# Mutating an antibody Fv against bacterial small ribosomal subunit protein bS16

Target sequence: MATVIRLTRVGRKKKPFYRIVVTDSRKRRDGGWIESIGYYNPLNPDFKNINKERLDYWIGVGAKMSDRVKEITK

Starting Fv, numbered sequentially along each chain: VH: EVQLVESGGGLVQPGGSLRLSCAASGYTFSPSLIHWVRQAPGKGLEWVARVDPYDGSTSYNQKFKGRFTLSVDNSKNTAYLQMNSLRAEDTAVYYCARDALFWWGQGTLVTVSS VL: DIQMTQSPSSLSASVGDRVTITCRSSQSIDSGDYYSYLHWYQQKPGKAPKLLIYTTSKLESGVPSRFSGSGSGTDFTLTISSLQPEDFATYFCSQGDTSSATFGQGTKVEIK

In silico complex, binder last:
């Protein structure tokens, strides 16, 4: 059981908007989360918001970023 | 610092209405969920509802069917709980909480007294 | 709906005692295709609940290491290894995620 930072799809929207969420690795991608720390629009990558303070906190306590989150936060 | 501050509680007669506010600060409001949880005096915690500020979607504990309505105002970083047709059993401290109930406000007391 | 049943409802203990509180869910919350988060909270009179343990066994930042959580399936436990004066409070478990939550009825830990 590991804490991960990954993307989850926004609700019923037909466009791919994502939340950046802290979750348990056993949760399905679109399952619930512990904390939401931002959002990302893959169709407009400049349109993103990441709470850097919360990101650093979770990394500091051992959370692992998915490859997609690593790419977004470069 | 993440802060959630509830307001709008008070004394109301049975059948009355109140609107509670949950003002949020210290984080970006729209990507995180806001829940309402209540606690009757000397009793346990009861989940009331949640709202997603991103798209306005809501989910309610069926126990409160039709009497309580959540909404958000993203320009004020505030969620609202509209409570109608209040009854004595609705007397409680009402808390707002964020995401998976990680952060909690200090609560606002609603007293429904005949 | 998943109901959470906590036991005991109250207990009396002395400083230094080991205290164990249990929660039982009406169905499994960590097996197969279903998984929800089990959290433990401390609440003192007139205060909001304070998160102690998240996702069964992970200690929230700033919470003393004398607190620990364990369990699986339907049976979950909060343990205080050596009770301190500031630990006299009411403790709640919860299960849920971002869509809803349910809570145990609470366990009051009192000074003997």
């Amino acid at each position: 059981m590991a804490t991960v930072i990954r993307l989850t799809r926004v609700g019923r929207k037909k466009k791919p908007f994502y939340r950046i969420v802290v979750t348990d690795s056993r949760k399905r991608r679109d399952g619930g989360w512990i904390e939401s720390i931002g959002y990302y629009n893959p169709l407009n990558p400049d349109f993103k918001n990441i709470n850097k303070e919360r990101l650093d906190y979770w990394i500091g306590v051992g959370a692992k970023m998915s490859d997609r989150v690593k790419e977004i936060t470069k | 610092e993440v802060q959630l501050v509830e307001s709008g509680g008070g004394l109301v007669q049975p059948g009355g209405s109140l609107r509670l506010s949950c003002a949020a600060s210290g984080y970006t409001f729209s990507p995180s969920l806001i829940h309402w949880v209540r606690q009757a005096p000397g009793k346990g915690l009861e989940w009331v509802a949640r709202v997603d500020p991103y798209d306005g979607s809501t989910s309610y504990n069926q126990k409160f069917k039709g009497r309580f309505t959540l909404s958000v105002d993203n320009s004020k970083n505030t969620a609202y709980l509209q409570m109608n047709s209040l009854r004595a059993e609705d007397t409680a401290v009402y808390y707002c909480a964020r995401d998976a109930l990680f952060w909690w406000g200090q609560g606002t007391l609603v007293t429904v007294s005949s | 709906d998943i109901q959470m049943t906590q036991s005991p409802s109250s207990l009396s203990a002395s400083v230094g005692d080991r205290v164990t509180i249990t929660c039982r869910s009406s169905q499994s919350i960590d097996s197969g295709d279903y998984y929800s988060y089990l959290h433990w909270y401390q609440q003192k009179p007139g205060k909001a609940p304070k998160l102690l343990i998240y996702t069964t066994s992970k200690l929230e930042s700033g919470v003393p290491s004398r607190f620990s959580g364990s369990g699986s399936g339907t049976d979950f436990t909060l343990t205080i290894s050596s009770l301190q004066p500031e630990d006299f409070a009411t403790y709640f478990c919860s299960q849920g995620d971002t869509s809803s939550a349910t809570f145990g009825q609470g366990t009051k830990v009192e000074i003997k």

All structures and binding effects described here were predicted by computation, not measured.

## VH Tyr27His/VL Thr98Trp

VH Tyr27 grazed the target's Asn51, while VL Thr98 lay against its Gly32 and Trp33. With both mutations present, the Fv's predicted hold loosened drastically. The complex could not be modelled reliably, so the new contacts were unknown. A bulky indole may not have fitted at VL 98, although the histidine could also have contributed.

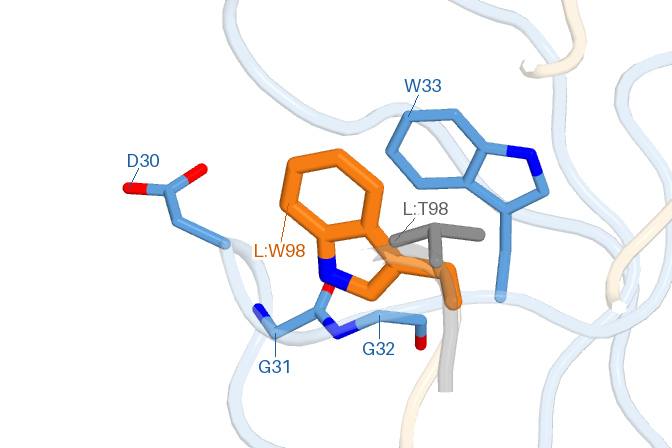
VL Thr98Trp, laid onto the earlier pose near the target's Asp30 to Trp33, with the old side chain gray, the new one orange and the target blue. The close-ups each come from a single predicted structure, whose polar contacts are dashed; the description keeps to bonds found in a majority of the models.

## VL Leu59Asn/Thr98Ser

VL Leu59 had no stable contact, and Thr98 rested on the target's Gly32 and Trp33. Predicted affinity after these mutations stood above that of the starting Fv, and the mutant became the current lead. Asn59 also lacked a stable contact, but Ser98 packed on Trp33 and hydrogen-bonded to its backbone, including main chain to main chain. Shedding a methyl group plausibly let the loop settle closer, though neither mutation was tested alone.

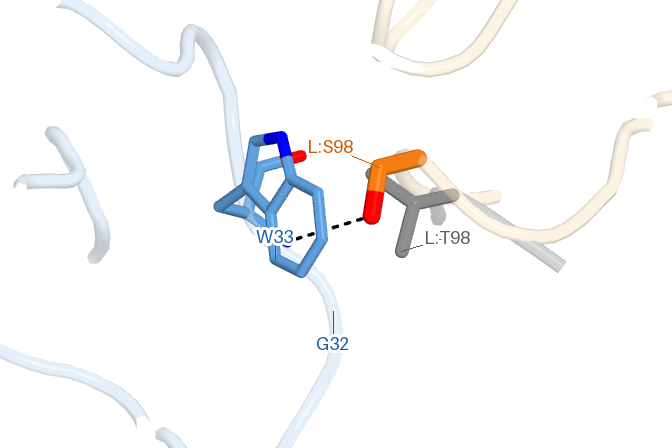
VL Thr98Ser beside the target's Gly32 and Trp33.

## VH Ser30Leu/VL Tyr54Asn

VH Ser30, in CDR-H1, brushed the target's Arg19, and the framework residue VL Tyr54 leaned on its Trp58. The computed outcome for binding was an improvement, and both mutations were carried forward. Leu30 packed on Phe17 and made a backbone hydrogen bond to Arg19. Asn54 kept the Trp58 contact and hydrogen-bonded to Tyr57. These gains apparently outweighed losses elsewhere, including the salt bridge from VH Arg98 to the target's Glu35.

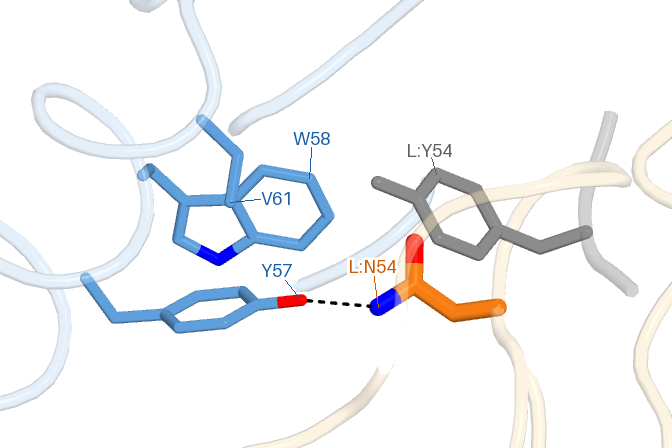
VL Tyr54Asn with the target's Tyr57, Trp58 and Val61.

## VH Leu33Asn/Tyr54Phe

VH Leu33 touched the target's Trp33, and VH Tyr54, in CDR-H2, covered its Val10, Gly11 and Phe17. The pair was judged neutral for predicted binding, so the current lead stayed. Both replacements preserved that packing, although VH Leu30 lost its bond to Arg19. The nonpolar patch seemed to need the ring of Tyr54 more than its hydroxyl.

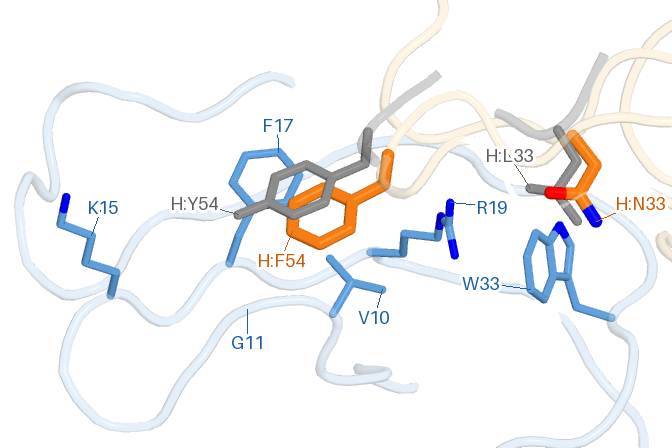
VH Leu33Asn/Tyr54Phe with the target's Val10, Gly11, Phe17 and Trp33.

## VH Pro31Ile/Leu33Arg

VH Pro31 made backbone hydrogen bonds to the target's Arg19 and Ser36 and packed on Gly38 and Tyr39, while Leu33 met the target's Trp33. This form of the Fv was predicted to grip more tightly and became the current lead. Ile31 retained proline's contacts and added packing on Ser36, perhaps because its branched side chain fitted the strand better. Arg33 still lay on Trp33 but brought a positive charge near the target's Arg19, so its contacts offered no clear explanation for the gain.

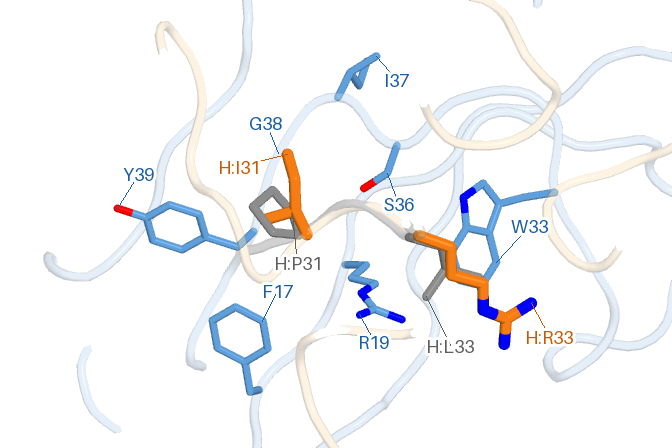
VH Pro31Ile/Leu33Arg with the target's Arg19, Trp33 and Ser36 to Tyr39.

## VH Leu30Ser/Tyr54Phe

In the current lead, VH Leu30 held only its backbone bond to the target's Arg19, and VH Tyr54 covered Val10, Gly11 and Phe17. The model suggested that the mutations left affinity about where it was, and they were not kept. All these contacts survived. A main-chain bond needs no particular side chain, which probably explained why serine sufficed.

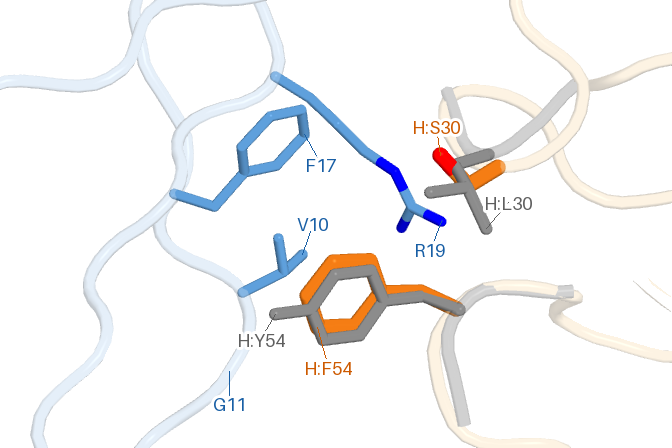
VH Leu30Ser/Tyr54Phe near the target's Val10, Gly11, Phe17 and Arg19.

## VH Ile31Phe/VL Ser98Gly

VH Ile31 lay along the target's Ser36, Gly38 and Tyr39, and VL Ser98 was bonded to the backbone of its Trp33. With these mutations in place, the modelled hold loosened, and the current lead stayed. Phe31 kept the backbone bonds but traded packing on Ser36 and Gly38 for Phe17 and Arg19. Gly98 scarcely reached Trp33, although neighbouring VL Asp97 picked up a backbone bond to it. Either the displaced packing or the missing serine could have been costly.

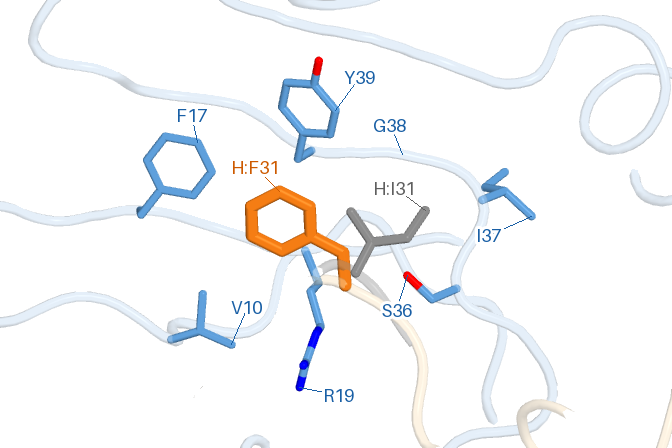
VH Ile31Phe among the target's Phe17, Arg19 and Ser36 to Tyr39.

## VH Ile31Lys/VL Lys58Trp

VH Ile31 was anchored to the target's Arg19 and Ser36, while VL Lys58, in CDR-L2, rested on its Val61. Predicted affinity fell far below that of the current lead, and the mutant was discarded. Lys31 merely grazed the target's Lys74, and VL Trp58 landed on Val10, Phe17 and Arg19, previously VH territory. The Fv had evidently docked differently, possibly because lysine was repelled near Arg19 or because the tryptophan favored another surface.

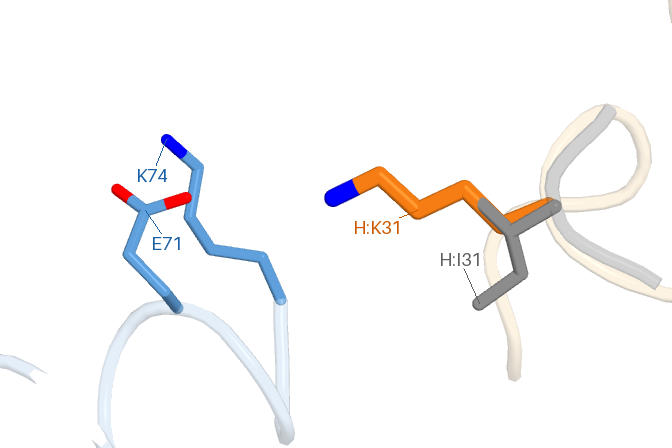
VH Ile31Lys near the target's Glu71 and Lys74, with the earlier binder laid onto the new pose.

## VH Ile31Phe/VL Ser98Arg

VH Ile31 packed on the target's Ser36, Gly38 and Tyr39, and VL Ser98 on its Trp33. The computed result was a steep decline in binding, and neither mutation was retained. Phe31 again turned toward Phe17 and Arg19. VL Arg98 left Trp33 for the target's Asp30, Gly31 and Gly32, while VL Asp97 lost its salt bridge to Lys27. Since Phe31 had fared less badly alongside glycine, a long cationic side chain at VL 98 was the likely source of the extra penalty.

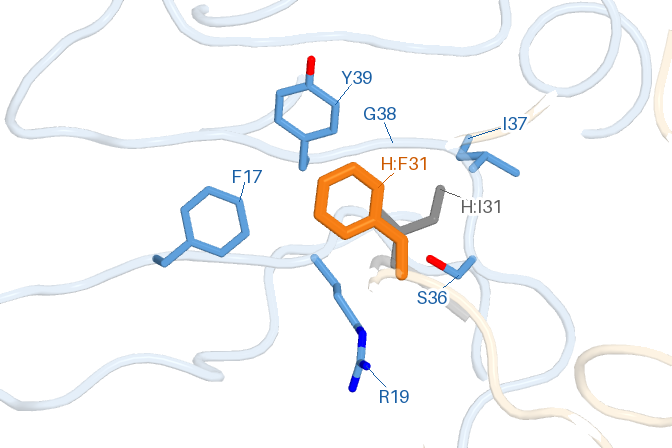
VH Ile31Phe beside the target's Phe17, Arg19, Ser36, Gly38 and Tyr39.

## VL Tyr35Gln/Glu60Arg

VL Tyr35, in CDR-L1, packed and hydrogen-bonded with the target's Asp24, Arg26 and Lys27, and VL Glu60 formed a salt bridge with its Arg54. The pair proved neutral in the prediction and was set aside. Gln35 engaged only Arg26, and Arg60 just skimmed Tyr57. The contacts did not explain why these losses cost so little.

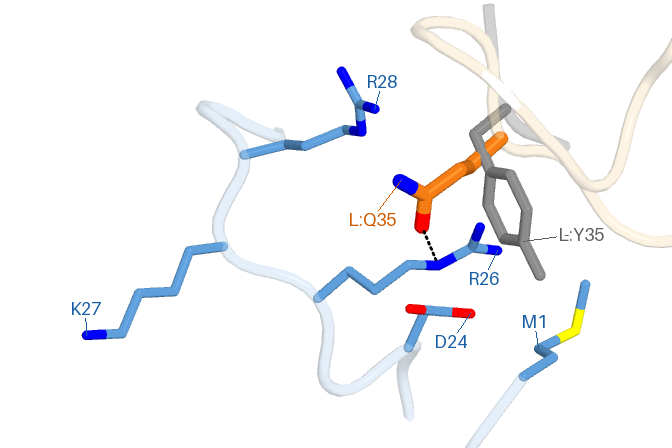
VL Tyr35Gln with the target's Asp24, Arg26 and Lys27.

## VH Ile31Phe/Arg33Leu

VH Ile31 packed on the target's Ser36, Gly38 and Tyr39, while Arg33 sat on its Trp33, close to Arg19. This mutant was expected to grip less tightly, so the current lead remained. Leu33 kept the packing and removed the like-charge pairing, but Phe31 lost the packing on Ser36. All three Phe31 mutants shared that loss and fared worse, suggesting that the ring fitted less well than isoleucine, though it was never tested alone.

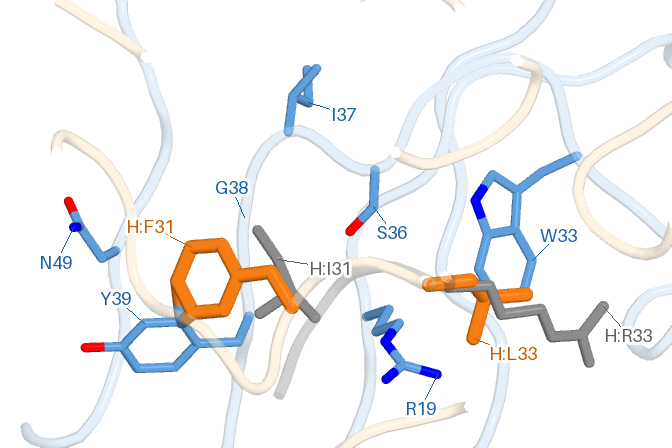
VH Ile31Phe/Arg33Leu near the target's Arg19, Trp33, Ser36, Gly38 and Tyr39.

## VH Asp99Thr/VL Ser99Pro

VH Asp99, in CDR-H3, hydrogen-bonded to the target's Trp33 and Ser36 backbone and packed on Trp33 and Glu35. VL Ser99 hardly met the target's Gly32. The model put affinity much lower than before, and the mutations were dropped. Thr99 kept only the Glu35 packing, Pro99 made no lasting contact, and VH Arg98 and Ala100 lost their bonds to the target's backbone. The carboxylate had probably helped align CDR-H3 with this strand, although proline may also have distorted CDR-L3.

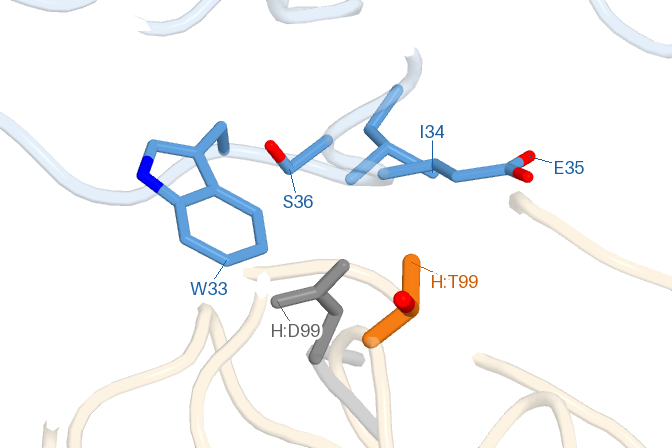
VH Asp99Thr against the target's Trp33 to Ser36.

## VH Tyr54Phe/Phe102Leu

VH Tyr54 covered the target's Val10, Gly11 and Phe17, and VH Phe102 spanned its Ile34 and Trp58. With both mutations, the predicted hold stayed about the same, as did the choice of lead. Phe54 again reproduced tyrosine's packing. Leu102 kept Ile34 and exchanged Trp58 for Glu35, while VL Asn54 and Lys58 took up contact with Trp58, perhaps compensating for the missing ring.

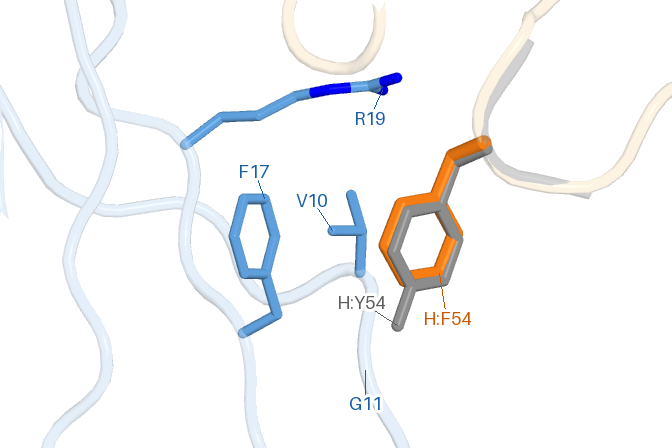
VH Tyr54Phe over the target's Val10, Gly11 and Phe17.

## VH Arg98Ile/VL Asn59Phe

VH Arg98 hydrogen-bonded to the backbone of the target's Ser36, and VL Asn59 now reached its Tyr57 through the main chain. Computed affinity stood level with that of the current lead, which was retained. Ile98 made no stable contact, while Phe59 preserved the backbone bond. Neither original side chain therefore appeared essential.

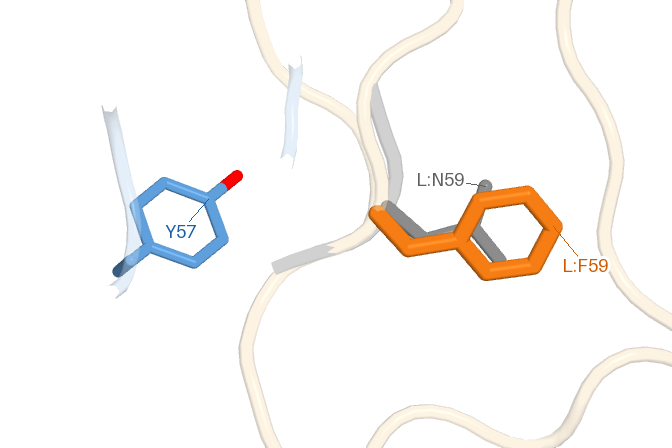
VL Asn59Phe beside the target's Tyr57.

## VL Asp30Pro/Tyr37Asp

VL Asp30 made a backbone bond to the target's Arg26. VL Tyr37 hydrogen-bonded to its Thr23 and Asp24 and packed on Asp24, Lys27 and Ile34. The predicted outcome was essentially no change, and the mutant was not adopted. Pro30 lost contact, and Asp37 replaced tyrosine's network with a salt bridge to Lys27. That charge pair, with VL Tyr35 shifting onto Thr23, may have offset the losses.

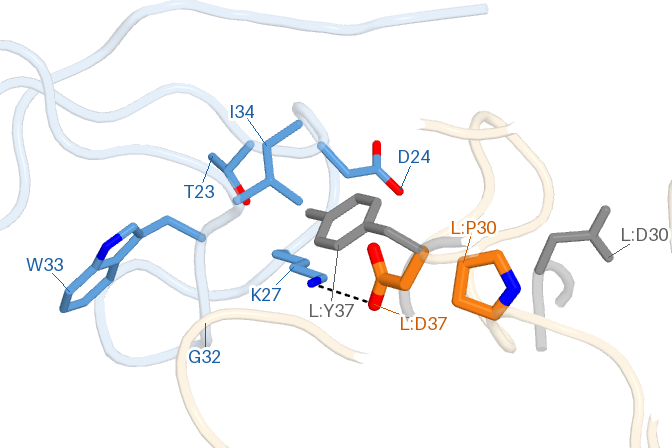
VL Asp30Pro/Tyr37Asp near the target's Thr23, Asp24, Lys27 and Ile34.

## The resulting Fv and what bS16 favors

The best design carried VH Ser30Leu/Pro31Ile/Leu33Arg and VL Tyr54Asn/Leu59Asn/Thr98Ser. Its interface was modelled with confidence, and it was predicted to bind far better than the starting Fv.

Final sequence: VH: EVQLVESGGGLVQPGGSLRLSCAASGYTFLISRIHWVRQAPGKGLEWVARVDPYDGSTSYNQKFKGRFTLSVDNSKNTAYLQMNSLRAEDTAVYYCARDALFWWGQGTLVTVSS VL: DIQMTQSPSSLSASVGDRVTITCRSSQSIDSGDYYSYLHWYQQKPGKAPKLLINTTSKNESGVPSRFSGSGSGTDFTLTISSLQPEDFATYFCSQGDSSSATFGQGTKVEIK

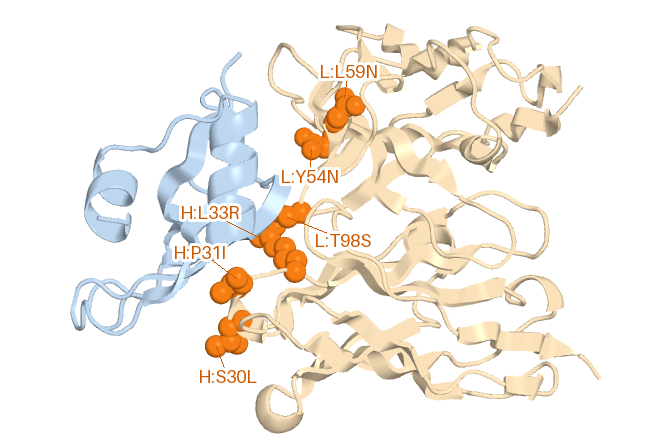
The final complex, with the target pale blue, the Fv pale orange and side chains that differ from the start as orange spheres.

The predictions favored a close fit along the target's Trp33 to Tyr39, secured largely through its backbone. Three binder positions seemed to carry this fit: a branched, nonpolar isoleucine at VH 31, a hydrogen-bond-accepting aspartate at VH 99, and a small, polar serine at VL 98. Because mutations came in pairs, these preferences remained inferences.

Around that core, the models supported either tyrosine or phenylalanine at VH 54 over the target's Val10 and Phe17, and a hydrophobic side chain at VH 102 against its Ile34. VH Asp52 and VL Asp97 paired with the target's Arg19 and Lys27, though neither was mutated. VH 30, 33 and 98 and VL 30, 35, 37, 59 and 60 appeared more forgiving.

The predictions argued against phenylalanine or lysine at VH 31, tryptophan, arginine or glycine at VL 98, and replacing VH Asp99. VH His27, VL Trp58 and VL Pro99 also warranted caution, since each appeared only in a mutant predicted to bind much more weakly.